The surface covered by this nanobody is a patch of loops and strand residues on the universal stress protein MSMEG_4207. It offers exposed backbone, some nonpolar footing and several acidic side chains.

Target sequence: MIVVGYSADPFGRAAVEHGIEEAKRRDTGLLVINATAGDAYVDARFARSGEVHDVEAHLQDSGVPFEIRQPVGVDATEELLTAMDSPDAELLVIGIRHRNPVGKLLLGSVAQRLLLECPKPVLAVKPHGF

Starting nanobody: QVQLQESGGGLVQAGGSLRLSCAASGQTLSRYDVGWFRQAPGKEREFVALILGSNGSTYYADSVQGRFTISRDNAETTVYLQMNSLKPEDTAVYYCAASGNGISKRAEGYDYWGQGTQVTVSS

Here is the predicted structure of the unmutated complex.
């Protein structure tokens, strides 16, 4: 199983696209966890209902077996690490920015925690133009 | 611990149909991803079909797409594999498998296995 940390941005889309490719290569499924937790998830629920539909349609078209989890009121890092505890989980895919808005190389706190705390391989991906 | 039992195998002519059943003793299959696998003599066990416990979505190997249908009964105690338009190449032992830990099309992703049921398709 490939676990994907999804967010409603180019980084989350890149993570899903790479997750699909890895699941096809490994003949396995995807668990997509919406990493935008708490109030952002609830506030984006009306606008994100359309975006979650678009991601779901893309996943359906891929032919890869998948589940989308949209945890509410929980720490996204903890949810991703808990999913990676599964014996069938073999890869975590996340999107990262190589530069913050001021041009410095900076990992976000979520990405840093996942890279340091996940006991299994992590694939960090960058969308083109970022 | 889940114990799985397959049934419905047998001999059938090419172009015919069979329906396999997979039942768990002592519990429902509602929380499990349930897969069908098959193994012909001298070959590795191959993926046939999958139904997800979370949402009931179904997936098929390319070789059976459009001919086989995986489903679950309303009580969620039995998973079926409806096999139509059978070919001699479908001859194998068919295994039911269940996973509570993750989504996979590989046999290694499944924790619980039935003993298998023979399907023989004659030309």
């Amino acid at each position: 199983m490939i676990v994907v940390g999804y967010s409603a941005d180019p980084f989350g889309r890149a993570a899903v696209e790479h997750g699909i490719e890895e699941a096809k290569r490994r003949d396995t499924g995807l668990l997509v966890i919406n990493a935008t937790a708490g109030d952002a998830y609830v506030d984006a629920r009306f606008a994100r209902s359309g975006e979650v539909h678009d991601v779901e349609a893309h996943l359906q078209d891929s032919g890869v077996p998948f589940e989308i989890r949209q945890p509410v009121g929980v720490d996204a890092t903890e949810e991703l690490l808990t999913a990676m505890d599964s014996p069938d989980a073999e890869l975590l895919v996340i999107g990262i920015r190589h530069r913050n808005p001021v041009g410095k190389l900076l990992l976000g706190s979520v990405a840093q925690r996942l890279l340091l705390e996940c006991p299994k391989p992590v694939l960090a991906v960058k969308p083109h133009g970022f | 611990q889940v114990q799985l039992q397959e049934s419905g195998g047998g001999l059938v002519q090419a172009g015919g149909s069979l329906r396999l059943s997979c039942a768990a003793s002592g519990q429902t299959l509602s929380r499990y991803d349930v897969g069908w696998f098959r193994q012909a003599p001298g070959k590795e066990r191959e993926f046939v079909a999958l139904i997800l416990g979370s949402n009931g979505s179904t997936y098929y190997a390319d070789s059976v797409q459009g001919r086989f249908t995986i489903s679950r009964d309303n009580a969620e105690t039995t998973v079926y594999l409806q096999m139509n338009s059978l070919k001699p190449e479908d001859t194998a032992v068919y295994y039911c498998a269940a996973s509570g830990n993750g989504i996979s099309k590989r046999a290694e992703g499944y924790d619980y296995w039935g003993q298998g049921t023979q399907v023989t398709v004659s030309s």

Every structure and outcome here is computed, and none comes from a binding measurement. Numbering runs sequentially along each chain and follows no antibody scheme.

At the start, the binder's CDR2 lies over target Val64 to Phe66, while its CDR3 spans target Arg26 to Gly29, Pro65 to Glu67, and the loop from Ser86 to Glu90. Each round makes replacements in the reference, meaning the best binder so far.

## Round 1: G102N

Binder Gly102, in CDR3, only grazes target Met1, Ser86 and Asp88. The prediction flags G102N for a possible large loss of affinity, so the starting design remains the reference.

The variant has no reliable bound position. Glycine fits tight spaces and takes backbone angles that other residues resist, and the loop may need either property here.

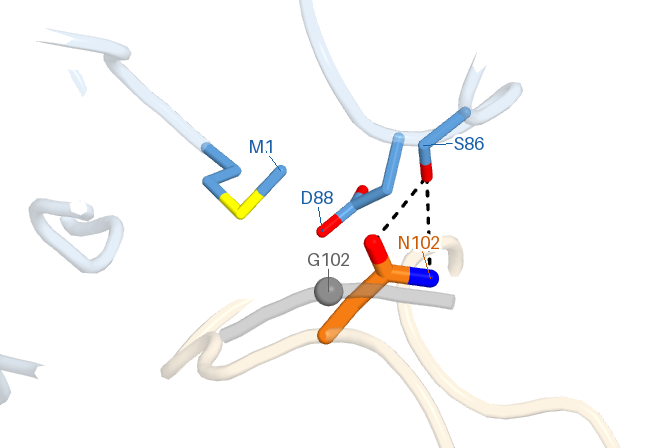
G102N beside target Met1, Ser86 and Asp88, with the old side chain in gray, the new one in orange and target residues in blue. Only one of the repeated predictions is pictured each time, with dashes for its possible hydrogen bonds; a bond that most other predictions lack is treated as absent in the text.

## Round 2: S54G/N101D/E108R

Binder Asn101 makes a backbone hydrogen bond to target Ser86 and rests against Pro87. Binder Ser54 (CDR2) and Glu108 (CDR3) just reach target Glu67 and Asp88, respectively. In this variant, predicted recognition of the target is far poorer than in the reference, which stands.

No dependable complex emerges. Loop flexibility and charge change together, so the cause cannot be assigned.

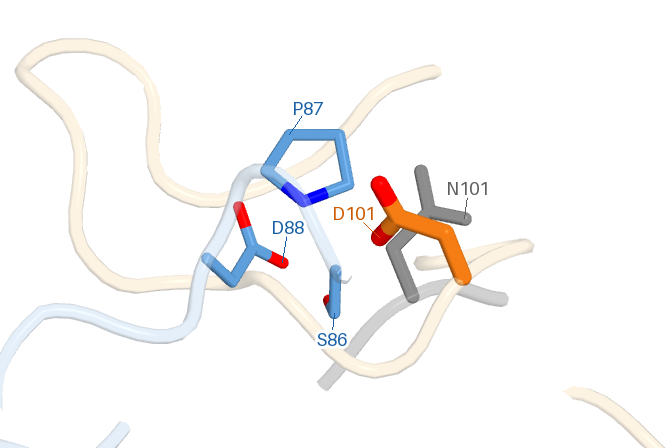
N101D laid onto the reference pose, with target Ser86, Pro87 and Asp88.

## Round 3: L50V/Y59F/I103L

Binder Leu50 and Tyr59 (CDR2) and Ile103 (CDR3) all press against target Pro65. The tyrosine also covers target Val64 and hydrogen-bonds to the Phe66 backbone. Under L50V/Y59F/I103L, modelled binding is much worse, and the set is dropped.

The binder cannot be placed with confidence. Though conservative, these replacements shorten one side chain, remove a hydroxyl and move a branch point, which together may spoil the fit around the proline.

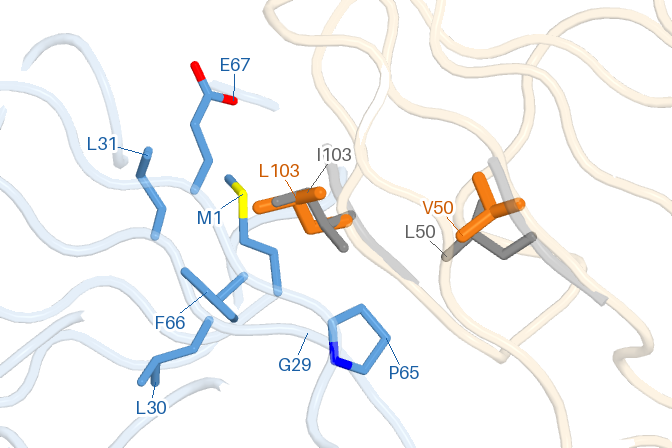
I103L and L50V with target Met1, Gly29 to Leu31, and Pro65 to Glu67.

## Round 4: S99P/I103V/S104A

In CDR3, Ser99 hydrogen-bonds to target Asp88, the Ile103 backbone bonds to target Thr28 and Gly29, and Ser104 brushes target Asp27 to Gly29. Think of S99P/I103V/S104A as a large predicted downgrade to binding; the reference stays.

There is no trustworthy pose to inspect. Proline may restrict the loop, or valine may fill less space than isoleucine, but neither is tested alone.

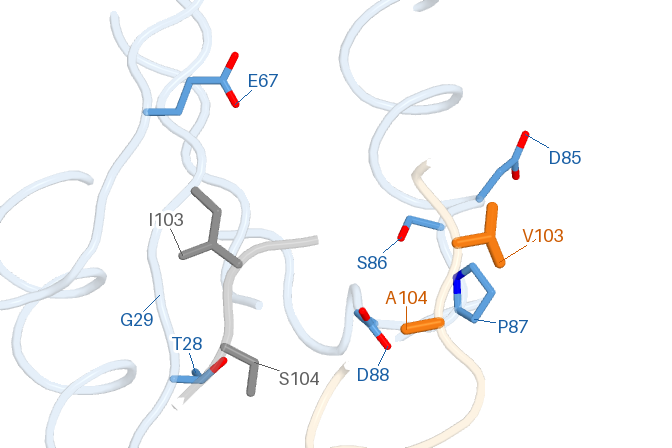
I103V and S104A laid onto the reference pose, with target Thr28, Gly29, Glu67 and Asp85 to Asp88.

## Round 5: S99V/G102A/S104H

Binder Ser99 has its bond to target Asp88, while binder Gly102 and Ser104 skim the target's loops. This set is flagged for a possible steep fall in computed affinity and is not kept.

Its placement is uncertain. Valine lacks serine's hydroxyl, and the larger residues flanking binder Ile103 could crowd a close approach to the target.

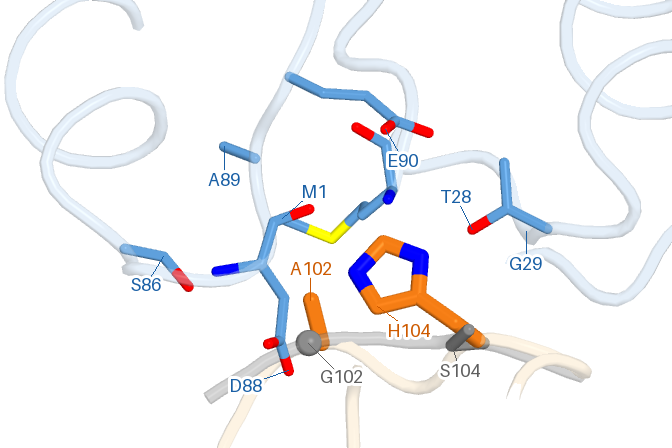
S104H and G102A laid onto the reference pose, with target Met1, Thr28, Gly29, Ser86 and Asp88 to Glu90.

## Round 6: S54K/N101W/E108R

Binder Asn101 sits against target Ser86 and Pro87; binder Ser54 and Glu108 lie at the fringe, near target Glu67 and Asp88. In the S54K/N101W/E108R variant, recognition is expected to be far poorer than in the reference, which is retained.

No convincing pose results. Positive charges near acidic target residues look attractive, but any benefit may be outweighed, perhaps by tryptophan's bulk.

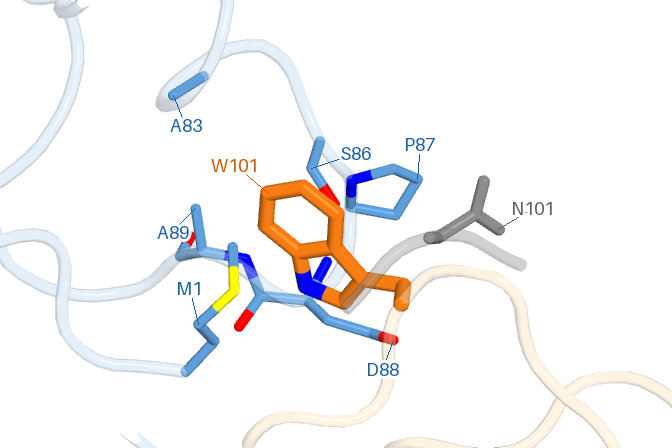
N101W laid onto the reference pose, with target Met1, Ala83 and Ser86 to Ala89.

## Round 7: G109H

Binder Gly109, in CDR3, makes only glancing contact with target Asp88. Under G109H, predicted binding is better, and this variant becomes the reference.

Binder His109 now lies against target Asp88, as does binder Asn101, while binder Ser99 loses its hydrogen bond to that residue. The likely benefit is a side chain able to engage an aspartate that glycine hardly reaches.

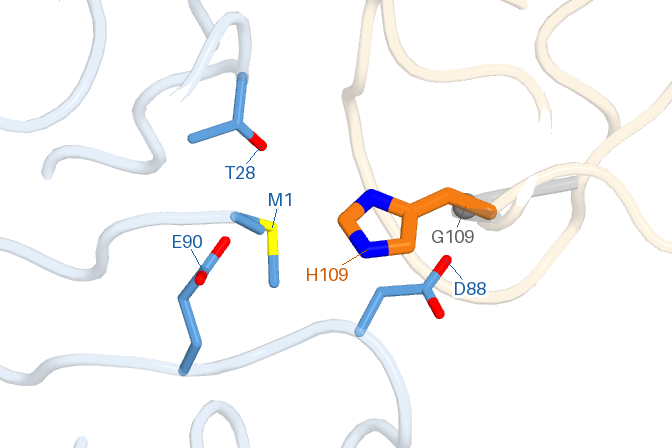
G109H with target Met1, Thr28, Asp88 and Glu90.

## Round 8: N55M/G102S/R106K

Binder Arg106, in CDR3, hydrogen-bonds to the target's Arg26 backbone, leans on Asp27 and forms a salt bridge with Glu90. Binder Asn55 (CDR2) grazes target Phe66, and binder Gly102 has only light contacts. Think of this set as a downgrade to modelled binding; the G109H design remains the reference.

The binder adopts a different pose. Its Met55 meets target Met1, Gly29, Leu30 and Glu67, with a backbone hydrogen bond to the last. Its Ser102 brushes target Pro71, Val74 and Glu79, and its Lys106 pairs with target Glu78. These contacts apparently do not make up for the original arrangement.

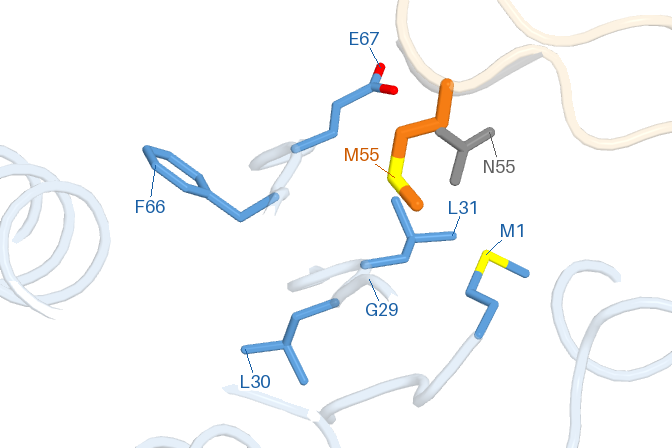
N55M with the old binder laid onto the new pose, beside target Met1, Gly29 to Leu31, Phe66 and Glu67.

## Round 9: Y59W/R106H/H109M

Binder Tyr59 bonds to the target's Phe66 backbone, Arg106 pairs with target Glu90, and His109 rests on target Asp88. The flag on Y59W/R106H/H109M is a possible large drop in predicted affinity, leaving the reference in place.

No bound arrangement is well supported. Tryptophan lacks tyrosine's hydroxyl, and histidine lacks arginine's reach and dependable charge, so several polar contacts may fail together.

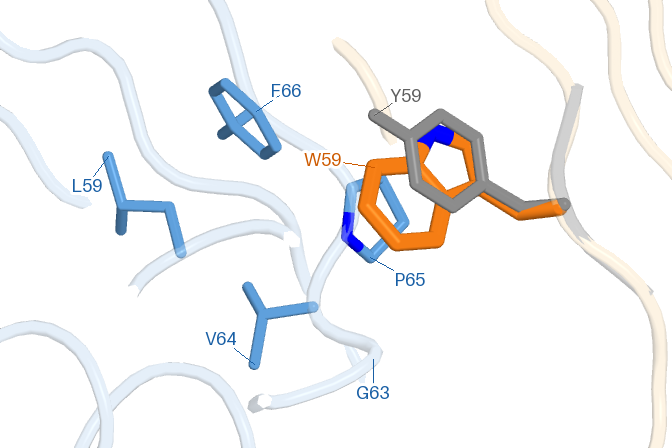
Y59W laid onto the reference pose, with target Leu59 and Gly63 to Phe66.

## Round 10: Y59W/K105Y/R106H

Binder Lys105 lies against target Asp27 and Pro65, sharing a backbone hydrogen bond with the aspartate. Binder Tyr59 and Arg106 hold target Phe66 and Glu90 as before. In this variant, computed recognition is far poorer than in the reference, and it is set aside.

The pose is again unresolved. The Y59W/R106H pair shared with round 9 is a plausible cause, though K105Y may contribute.

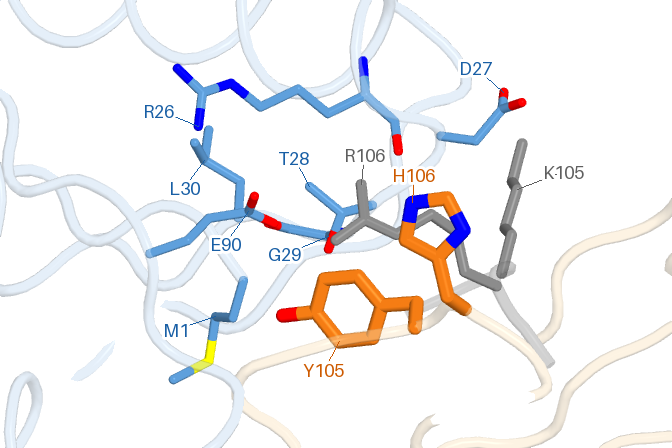
K105Y and R106H laid onto the reference pose, with target Met1, Arg26 to Leu30, and Glu90.

## Round 11: S54D/S99T/N101S

Binder Ser54 and Ser99 lightly touch target Glu67 and Asp88, respectively, and binder Asn101 contacts target Ser86 to Asp88. Under S54D/S99T/N101S, binding is expected to be much worse, so the reference holds.

No settled pose is found. Binder Asp54 could repel target Glu67, and the shorter binder Ser101 could lose packing.

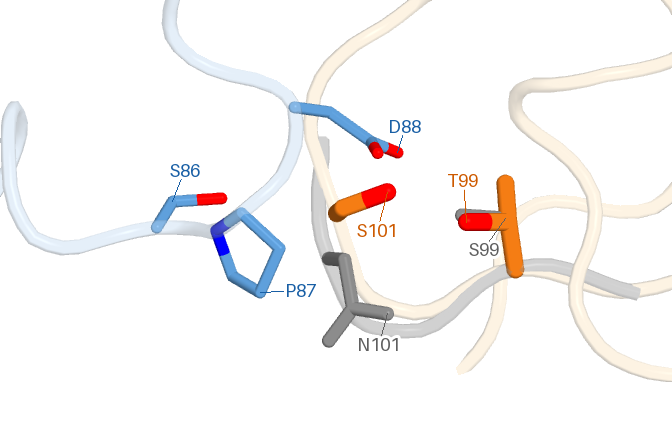
N101S and S99T laid onto the reference pose, with target Ser86, Pro87 and Asp88.

## Round 12: D33N/S99L/N101D

Binder Asp33, in CDR1, has no lasting target contact. Binder Ser99 skims target Asp88, and binder Asn101 lies along target Ser86 to Asp88. Think of D33N/S99L/N101D as a predicted upgrade to binding; all three join G109H in the reference.

Binder Asp101 hydrogen-bonds to target Ser86, Leu99 only skims target Asp88, and Asn33 stays out of steady contact. Binder Tyr59 loses its bond to target Phe66. These contacts do not explain the gain, but they show that N101D, also present in round 2, can be accommodated in different company.

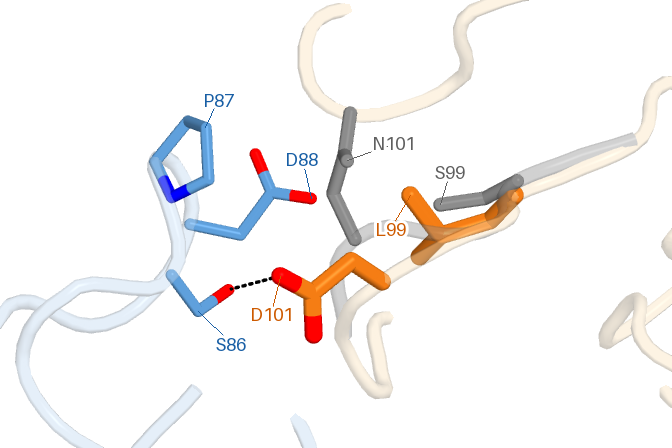
N101D and S99L with target Ser86, Pro87 and Asp88.

## Round 13: N55T/G100A/H109S

Binder Asn55 and Gly100 have no persistent target contacts in this reference, while His109 rests on target Asp88. The prediction flags N55T/G100A/H109S for a possible affinity gain, and the set is carried forward.

Binder Ser109 hydrogen-bonds to target Asp88, while Thr55 and Ala100 make no steady contact. Binder Ser54 gains a bond to target Glu67, and Tyr59 regains its bond to target Phe66. Binder Ile103 trades packing on target Glu67 for Met1, and binder Asp101 loses a bond to target Ser86. A hydroxyl suits a carboxylate partner, but the gain could also come from the loops settling differently.

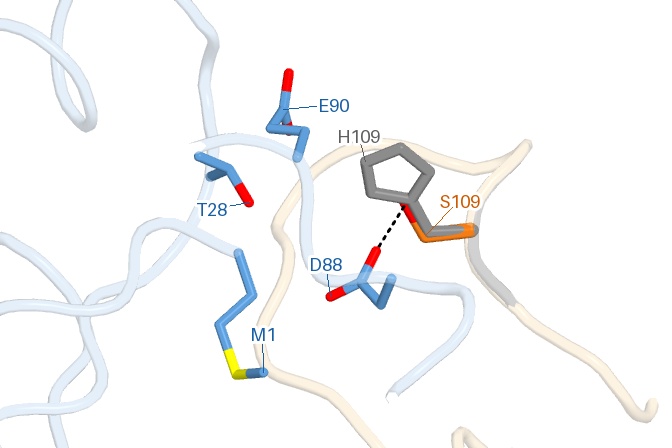
H109S with target Met1, Thr28, Asp88 and Glu90.

## Round 14: I103T

Binder Ile103 nestles among target Met1, Gly29, Pro65 and Phe66, and its backbone bonds to target Thr28, Gly29 and Asp88. In the I103T variant, predicted recognition is far poorer than in the reference, so isoleucine stays.

Threonine keeps those backbone bonds but no longer packs against target Met1 or Phe66. Binder Tyr59 loses its bond to target Phe66, while Asp101 gains one to target Ser86. This lone replacement suggests that the position needs nonpolar bulk as well as backbone pairing.

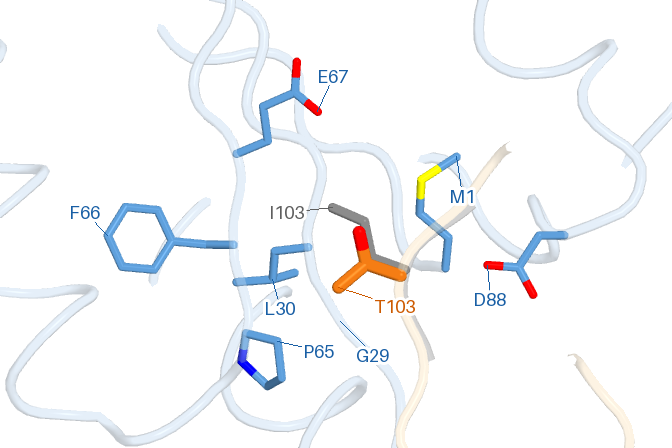
I103T with target Met1, Gly29, Leu30, Pro65 to Glu67, and Asp88.

## Round 15: L50F/S54F/R106Q

Binder Leu50 touches target Pro65, Ser54 bonds to target Glu67, and Arg106 pairs with target Glu90. Under L50F/S54F/R106Q, computed binding is much worse, and the reference is unchanged.

The complex cannot be modelled reliably. Glutamine cannot form the salt bridge, and the phenylalanines may crowd CDR2, but their separate effects are unknown.

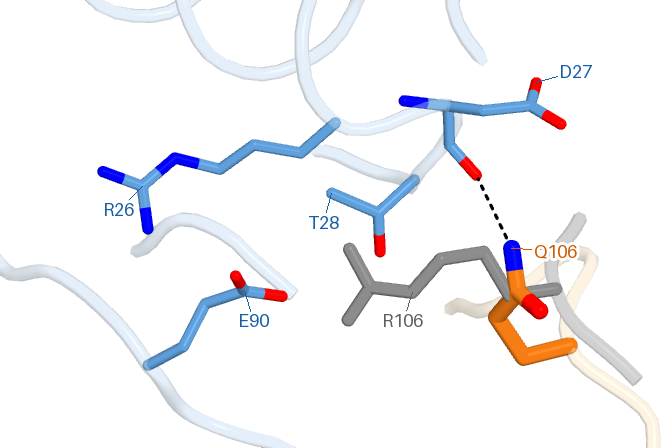
R106Q with target Arg26, Asp27, Thr28 and Glu90.

## Round 16: V34M/D101N/E108D

Binder Asp101 rests on target Ser86 and makes a backbone hydrogen bond to it. Binder Val34 (CDR1) and Glu108 lack steady target contacts. Think of this set as roughly neutral for predicted binding; it is not adopted.

Binder Asn101 makes the same contacts, and the other two positions remain uninvolved. A bond made through the backbone plausibly tolerates either of these similarly sized side chains.

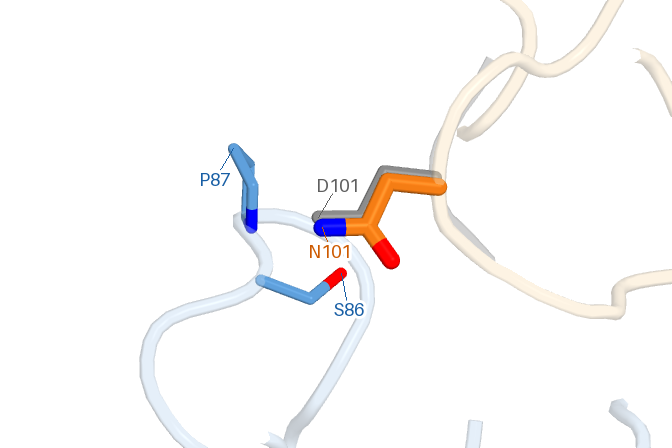
D101N with target Ser86 and Pro87.

## Round 17: L99Q/G102D/R106Y

Binder Leu99 and Gly102 both graze target Asp88, while binder Arg106 engages target Arg26, Asp27 and Glu90. This set is flagged for a possible large loss of modelled affinity, and the reference stays.

No credible pose remains. Aspartate brings bulk and negative charge near target Asp88, and tyrosine removes the charge that pairs with target Glu90; either could be responsible.

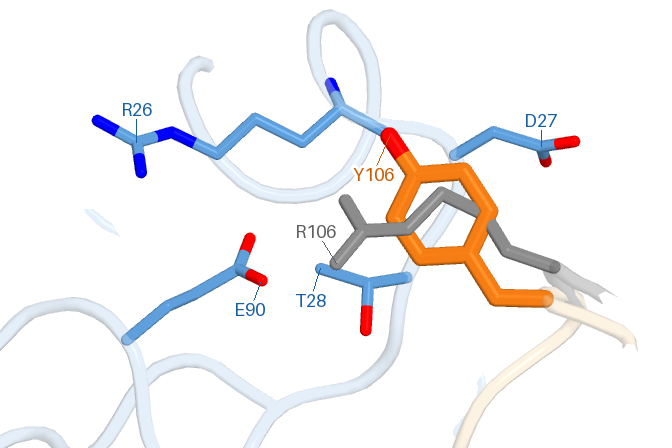
R106Y with target Arg26, Asp27, Thr28 and Glu90.

## The resulting design

The best design overall comes from round 13 and carries D33N/N55T/S99L/G100A/N101D/G109S. It is predicted to bind far better than the start, with a confidently modelled interface.

Final sequence: QVQLQESGGGLVQAGGSLRLSCAASGQTLSRYNVGWFRQAPGKEREFVALILGSTGSTYYADSVQGRFTISRDNAETTVYLQMNSLKPEDTAVYYCAALADGISKRAESYDYWGQGTQVTVSS

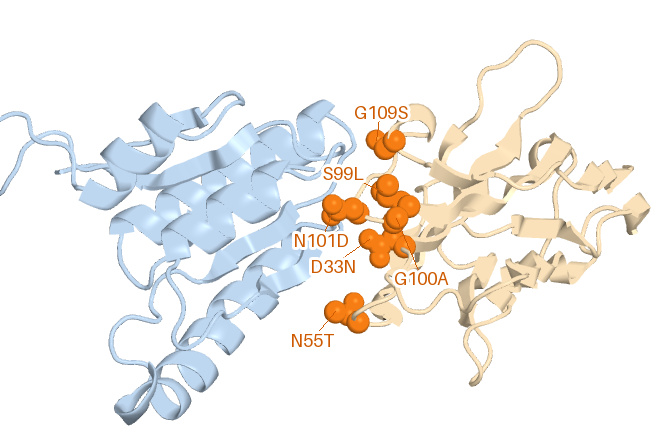
The whole final complex, with the target in pale blue, the binder in pale orange and side chains that differ from the start as orange spheres.

## What the target wants

The predictions favor a CDR3 whose backbone pairs with target Asp27 to Gly29 through binder Ile103 and Lys105. Single replacements support keeping glycine at binder position 102, keeping nonpolar isoleucine at 103, and giving 109 a side chain that reaches target Asp88. Histidine does that by packing, and the final serine by a hydrogen bond. Binder position 101 accepts aspartate or asparagine against target Ser86.

Around this core, the favored binder places Leu50 and Tyr59 on target Pro65, Ser54 beside target Glu67, and the long, positive Arg106 against target Glu90. Support for these is less direct, since they change only in combinations. The predictions argue against a side chain at binder position 102, a smaller polar residue at 103, and sets that disturb Tyr59 or Arg106, even through replacements that look conservative.